Scientist: The target is a polyketide cyclase from Actinomycetota, possibly just one domain of it, and the binder is an antibody Fv.

Target: MARYTATIRTPWSPEKAFSYMSDLRNFEEWDPGVSSSKLVEGDEPGSDAAYDVKVSGTELRYETREFDPPRRTVVEARTALLRSYDIIEVTAAPGGTEVLYDATLELNGPLRIADPILGLFFKRIGDKAAGGMQNILEGERIE

Starting design: VH: QVQLVQSGAEVKKPGASVKVSCKAFGYTFTNVAYHWVRQAPGQGLEWVGWIIPNSGATNYAQKFQGRVTMTRDTSISTAYMELSRLRSDDTAVYYCARSFEGGPDAAIWGQGTMVTVSS VL: DIQMTQSPSSVSASVGDRVTIACRASESIFSMLNWYQQRPGKAPQLLIYAADDLHSGVPSRFSGSGSGTDFTLTINSLQPEDFATYYCQQIFGTDHTFGGGTKLEIK

Here is the predicted structure of the unmutated complex.
């Protein structure tokens, strides 16, 4: 299991930040590892929404597990090889909003053995995603 | 600037062991991966294994399981690779390499250590 | 065990040319692929990591692309110092296997 967390402070309102971040169609605008993201179930972001996301050369179907606007959304992708579980959490703060990105990656079967190389790789990808969040949200990383 | 300095060339007989050292200068030794890669004369690169100095965790290429041991001494910023039961086809340049700033890749390389195995 | 196949094994080109080198994995490695340059008598140097990310200090004429099983290293506007052997390496599997290498010769 590898986990990455980042918190971005933005001048955006909680509603604006959540609306942008919870719409995974926007994923390719801020995460440089994402080359395409398309809504394939549901008509809009919500508890019934699912997205086909091409990430690091692999197509993953992210399904919404929680959708609590304007505070929190959780999406999950599963394949034979891996499970990806991502939390976006939005909190009002003086002068703006704090956006938490909390991403977990697990490898399935024989690959479930703890792999420090996976952790190092995931950290590098996460730092790039956090940089993209910082830029798009007109914010600053605080965690 | 980070620099990796390896121990000098070695000549060994079949059946012996060799221990190559890799000392890091100008960088923290922990929180990175160190890789060992070898190259036989006129041949391509062959990955031998990695060590994470922080935890001491290792992983070895299947081909070297049971013959290679990777260790470190964090007090002197040095990684080691020991290869036992040497054979003539172990003749190669042995490189250590480490990641740059928290990655898994082999970004910074030592100068290489020639190990010659002959009877 | 994941096998990496590089092609071509050698290529001859002129200064200013565009050169492409291919690398194919025997199974999906996502984008966990690195590219290295090795000049004669020197240690290898990292060019590209994570399939398409340029390592610090590497000239922008180098680029990587691809994902899954098929990957490409491209050198635009070849320079005399680019005479070297190029290797791909996957780091997804437990064994971090290299491709067989591509020797680039400059006319």
């Amino acid at each position: 299991m590898a986990r990455y967390t980042a918190t971005i402070r933005t001048p955006w309102s909680p509603e604006k930040a959540f609306s942008y971040m919870s719409d995974l169609r926007n994923f390719e605008e801020w995460d440089p590892g994402v080359s395409s993201s398309k809504l394939v179930e549901g008509d809009e972001p919500g508890s019934d929404a699912a997205y086909d996301v091409k990430v690091s050369g692999t197509e993953l179907r992210y399904e919404t597990r929680e959708f609590d606007p304007p505070r929190r959304t959780v999406v999950e992708a599963r394949t034979a090889l891996l499970r990806s579980y991502d939390i976006i959490e939005v909190t009002a703060a003086p002068g703006g909003t704090e956006v938490l990105y909390d991403a977990t990656l697990e490898l399935n079967g024989p690959l479930r053995i703890a792999d420090p190389i996976l952790g190092l790789f995931f950290k590098r990808i996460g730092d790039k995603a956090a940089g993209g969040m910082q830029n798009i949200l007109e914010g600053e990383r605080i965690e | 600037q980070v620099q990796l300095v390896q121990s000098g060339a070695e000549v060994k007989k079949p059946g012996a062991s060799v221990k190559v050292s890799c000392k890091a200068f100008g960088y923290t030794f922990t929180n990175v991966a160190y890789h060992w890669v070898r190259q036989a004369p006129g041949q391509g690169l062959e990955w031998v294994g990695w060590i994470i100095p922080n935890s001491g965790a290792t992983n070895y290429a299947q081909k070297f399981q049971g013959r290679v041991t990777m260790t470190r001494d964090t007090s002197i910023s040095t990684a080691y690779m020991e290869l036992s039961r040497l054979r003539s086809d172990d003749t190669a340049v042995y490189y250590c390499a480490r990641s740059f700033e928290g990655g898994p890749d082999a970004a910074i390389w030592g100068q290489g250590t020639m190990v010659t195995v002959s009877s | 065990d994941i096998q990496m196949t590089q092609s071509p094994s050698s290529v001859s080109a002129s200064v200013g040319d565009r050169v492409t080198i291919a690398c194919r994995a025997s199974e999906s490695i996502f984008s966990m692929l690195n590219w290295y340059q090795q000049r004669p008598g020197k240690a290898p140097q990292l060019l590209i990591y994570a399939a398409d990310d340029l390592h610090s200090g590497v000239p922008s004429r180098f680029s990587g692309s691809g994902s899954g099983t098929d990957f490409t290293l491209t050198i635009n506007s070849l320079q005399p110092e680019d005479f070297a052997t190029y290797y791909c390496q996957q780091i997804f599997g437990t064994d971090h296997t290299f491709g067989g290498g591509t020797k680039l010769e400059i006319k």

What is the site like?

Colleague: It centres on a largely helical stretch of the target, from Pro110 to Lys128, with strand and loop residues around Ser56 and Leu82. Numbering runs sequentially along each chain, without an antibody scheme. All structures and binding changes here are computed predictions, not measurements.

Scientist: What does heavy-chain P104I do to the interaction?

Colleague: This CDR-H3 proline's contacts are unclear, because the starting design can't be placed reliably on the target. The swap probably loosens predicted binding, so the start remains the working design. The mutant's placement is also uncertain, leaving no contacts to explain it.

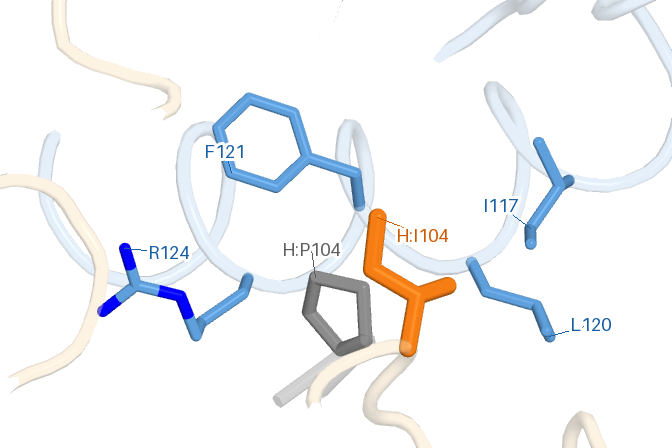
Heavy-chain P104I, with the old side chain gray, the new one orange, and target Ile117, Leu120, Phe121 and Arg124 blue. Dashes in these pictures mark polar contacts in a single prediction; the discussion ignores those that don't recur across predictions.

Scientist: Is light-chain F30Q likely to reinforce the interaction?

Colleague: Phe30, in CDR-L1, has no dependable contacts to report either. Binding is predicted to be undermined, so Phe30 stays. The mutant's pose is unresolved, but polar glutamine may be a poor substitute for a broad aromatic surface.

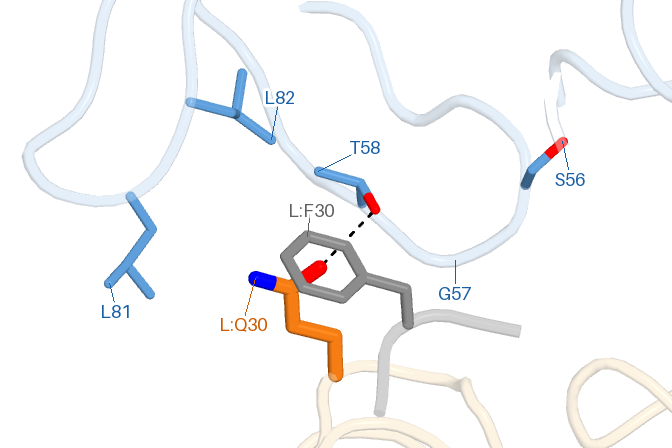
Light-chain F30Q with target Ser56, Thr58, Leu81 and Leu82.

Scientist: How would you rate heavy-chain P104L?

Colleague: It replaces the same proline, its partners still unknown. It is predicted to be harmful and is dropped. No reliable pose emerges, but since neither leucine nor isoleucine helps, proline's ring may supply a shape that hydrophobicity alone can't.

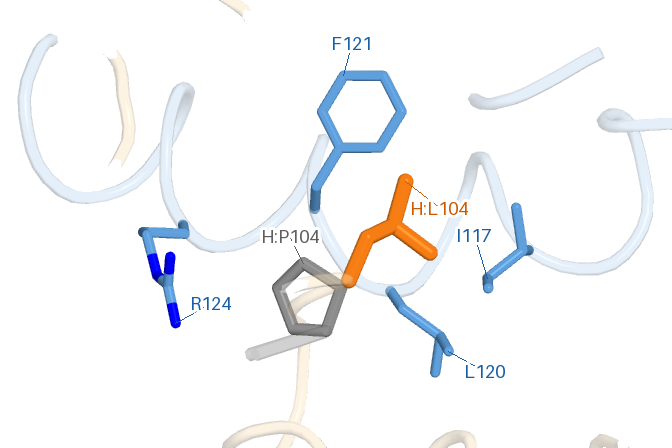
Heavy-chain P104L with target Ile117, Leu120, Phe121 and Arg124.

Scientist: Your verdict on heavy-chain G103P?

Colleague: This is the neighbouring CDR-H3 glycine, also without assignable contacts. The prediction is neutral, and the working design is unchanged. Placement remains uncertain, and stiffening the backbone here seems to offer nothing by itself.

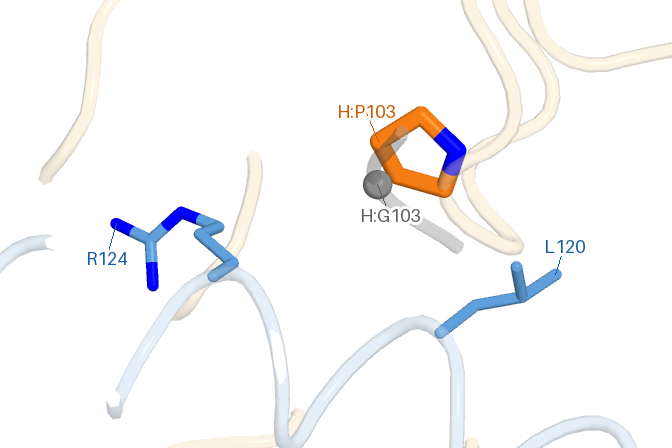
Heavy-chain G103P with target Leu120 and Arg124.

Scientist: What do you expect of heavy-chain G103E relative to the working design?

Colleague: It starts from that same unplaced glycine. Predicted binding improves, and this mutant becomes the working design. The complex now has a credible pose, with heavy-chain Glu103 forming a salt bridge to target Arg124. The likely gain is a negative charge meeting a positive one, which neither glycine nor proline provides.

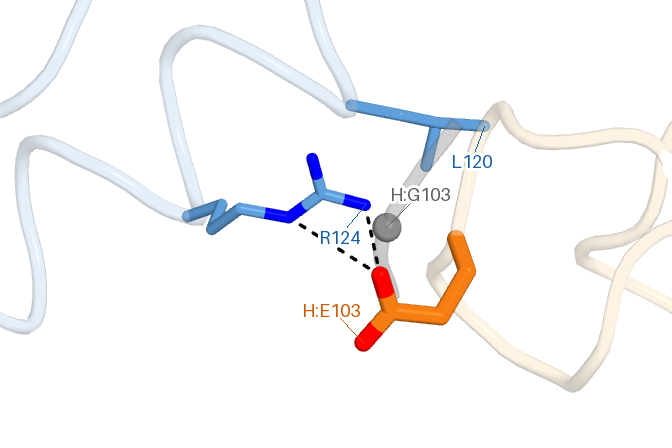
Heavy-chain G103E with target Leu120 and Arg124.

Scientist: What does heavy-chain A33V do?

Colleague: Ala33, in CDR-H1, only grazes target Ile117. The swap tightens the modelled interaction and is carried forward. Valine rests properly against Ile117, its extra methyl groups probably filling a small hydrophobic gap.

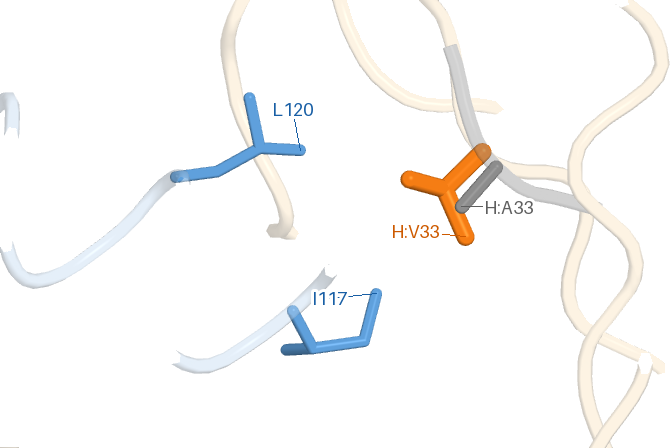
Heavy-chain A33V with target Ile117 and Leu120.

Scientist: Is light-chain T94S likely to strengthen binding?

Colleague: Thr94, in CDR-L3, lies against target Leu111. Predicted binding is left about as it is, and threonine stays. Serine, a methyl group smaller, only brushes Leu111, which suggests that this contact contributes little.

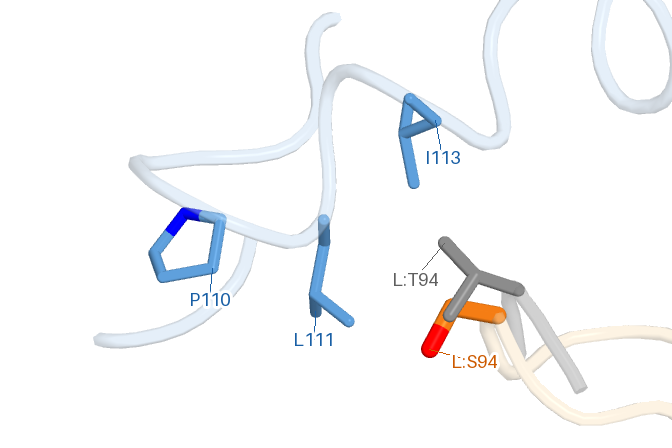
Light-chain T94S with target Pro110, Leu111 and Ile113.

Scientist: How does heavy-chain E103F rate?

Colleague: Glu103 holds the salt bridge to target Arg124. The swap is predicted to be very harmful, so glutamate stays. Phenylalanine contacts target Phe121 and Arg124, but the bridge disappears, as does another from heavy-chain Asp105 to that arginine. Added packing apparently can't repay the lost charge pairing.

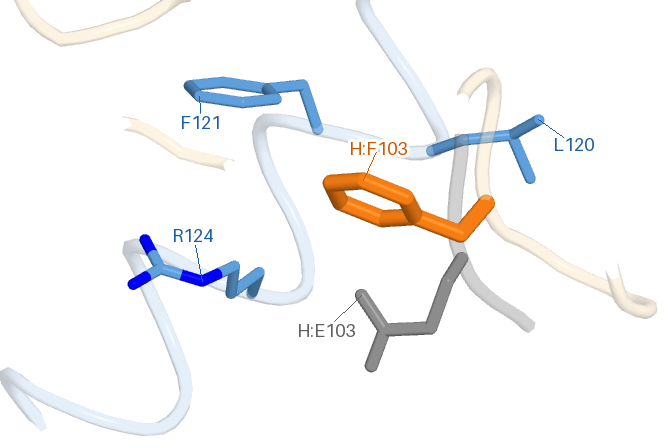
Heavy-chain E103F with target Leu120, Phe121 and Arg124.

Scientist: And the verdict on heavy-chain V33L?

Colleague: Val33 sits against target Ile117. The swap is computed to be detrimental, and valine is kept. Leucine still meets Ile117, while light-chain Thr94 gains contact with target Ile113 and light-chain Met32 loses target Leu118. The longer side chain may nudge the whole interface, making valine the best fit between too small and too large.

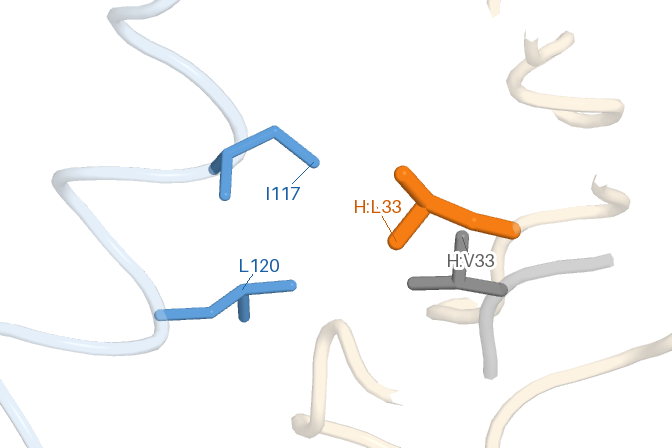
Heavy-chain V33L with target Ile117 and Leu120.

Scientist: How should heavy-chain P104D compare with the working design?

Colleague: In the current pose, Pro104 nestles against target Ile117 and Leu120. Expected binding is severely impaired, so proline stays. The mutant can no longer be placed with confidence. Like isoleucine and leucine, aspartate gives up the ring, and it probably adds the cost of putting a charge against a hydrophobic surface.

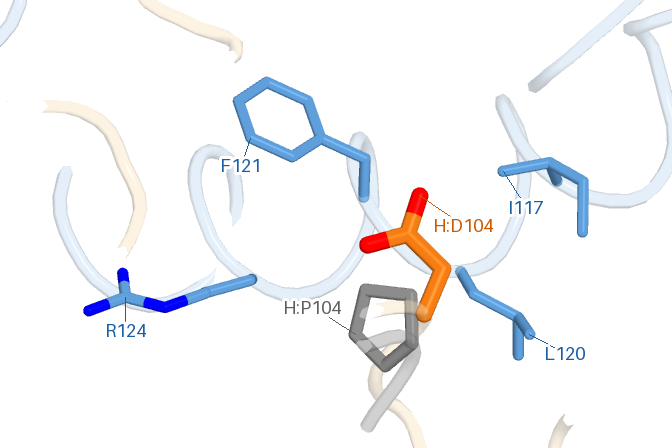
Heavy-chain P104D with target Ile117, Leu120, Phe121 and Arg124.

Scientist: Tell me what light-chain H96I does to the interaction.

Colleague: His96, in CDR-L3, leans on target Ile117. The swap loosens predicted binding and is set aside. Isoleucine finds no consistent contact with the target. Though more hydrophobic, its branched shape may not reach where the flat ring does.

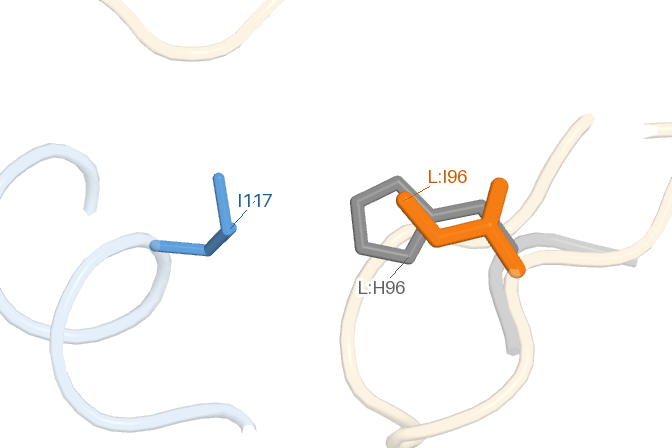
Light-chain H96I with target Ile117.

Scientist: Is light-chain I91L likely to reinforce binding?

Colleague: Ile91, also in CDR-L3, makes only glancing contact with target Ile117 and Phe121. Binding is predicted to be reinforced, and the swap joins the working design. Leucine settles against Phe121, perhaps because it branches farther from the backbone.

Elsewhere, heavy-chain Ile52 gains target Ile117, heavy-chain Ala57 gains target Pro116, and light-chain Thr94 gains target Ile113. Heavy-chain Pro104 and light-chain His96 lose their packing with target Ile117, and light-chain Met32 loses target Leu118. The benefit may therefore reflect a wider reseating.

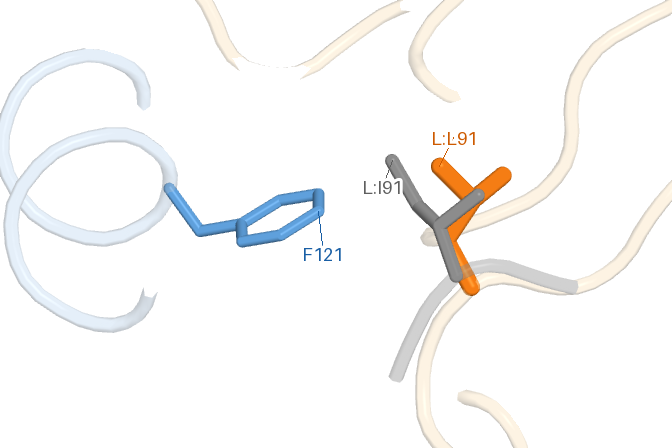
Light-chain I91L with target Phe121.

Scientist: How would you rate heavy-chain I52F?

Colleague: Ile52, in CDR-H2, covers target Pro116 and Ile117. The swap is modelled as harmful, so isoleucine stays. Phenylalanine keeps those partners and adds target Leu120, while heavy-chain Pro104 and light-chain His96 regain Ile117. However, heavy-chain Ala57 loses Pro116 and light-chain Thr94 loses target Ile113. The bulky ring may partly undo the reseating.

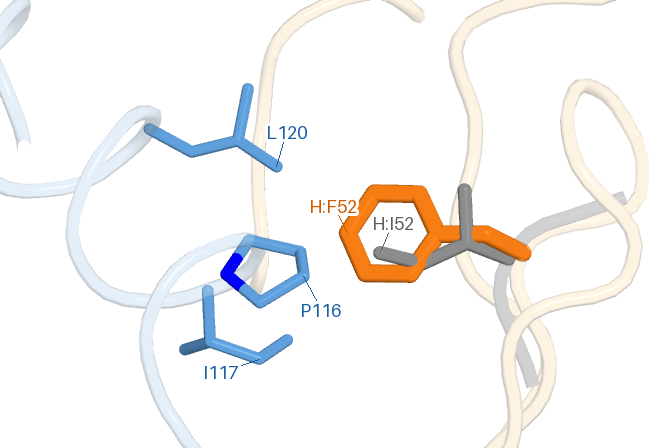
Heavy-chain I52F with target Pro116, Ile117 and Leu120.

Scientist: What is the verdict on heavy-chain G102Q?

Colleague: Gly102, in CDR-H3, just skims target Leu120. The predicted effect is detrimental, and glycine stays. Glutamine only brushes target Leu120 and Lys123. Heavy-chain Ala57 loses target Pro116, and both heavy-chain Asn59 and light-chain Thr94 lose target Ile113. The loop may need glycine's small size or flexibility here.

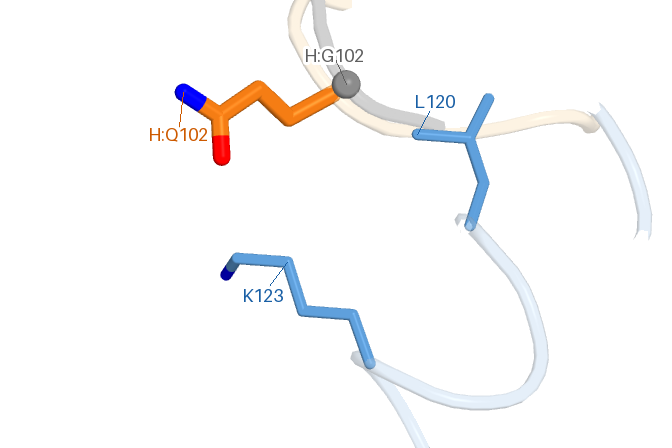
Heavy-chain G102Q with target Leu120 and Lys123.

Scientist: Which design ranks highest overall?

Colleague: The one carrying heavy-chain A33V and G103E with light-chain I91L. Its predicted binding is far better than the start's, and its interface is modelled with confidence.

Final design: VH: QVQLVQSGAEVKKPGASVKVSCKAFGYTFTNVVYHWVRQAPGQGLEWVGWIIPNSGATNYAQKFQGRVTMTRDTSISTAYMELSRLRSDDTAVYYCARSFEGEPDAAIWGQGTMVTVSS VL: DIQMTQSPSSVSASVGDRVTIACRASESIFSMLNWYQQRPGKAPQLLIYAADDLHSGVPSRFSGSGSGTDFTLTINSLQPEDFATYYCQQLFGTDHTFGGGTKLEIK

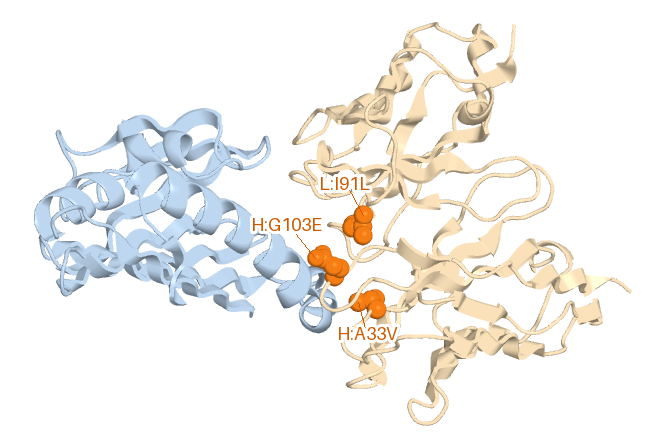
The whole final complex, with the target pale blue, the binder pale orange, and the side chains that differ from the start as orange spheres.

Scientist: So what does this target want from a binder?

Colleague: The predictions favor closely fitted hydrophobic side chains along the target's Pro116, Ile117, Leu120 and Phe121. That means heavy-chain Val33, Ile52 and Pro104, and light-chain Leu91. They also favor acidic partners for target Arg124, supplied by heavy-chain Glu103 and Asp105.

Beside the helix, they favor aromatic light-chain Phe30, which in the final model lies across target Ser56, Thr58 and Leu82. Other contacts are modelled but untested by swaps. Heavy-chain Trp50 covers target Pro116 and Ile117, light-chain Phe92 meets target Leu81 and Leu111, and light-chain Asp53 pairs with target Lys128. Light-chain Ser28, Ser31, Ser67 and Gly68 hydrogen-bond along target Ser56 to Thr58.

In the heavy chain, the predictions argue against going larger than Val33, Ile52 or Gly102, removing Glu103's charge, or replacing Pro104, especially with an acid. In the light chain, they favor keeping the rings of Phe30 and His96. Matching shape and charge appears to count for more here than adding hydrophobic bulk.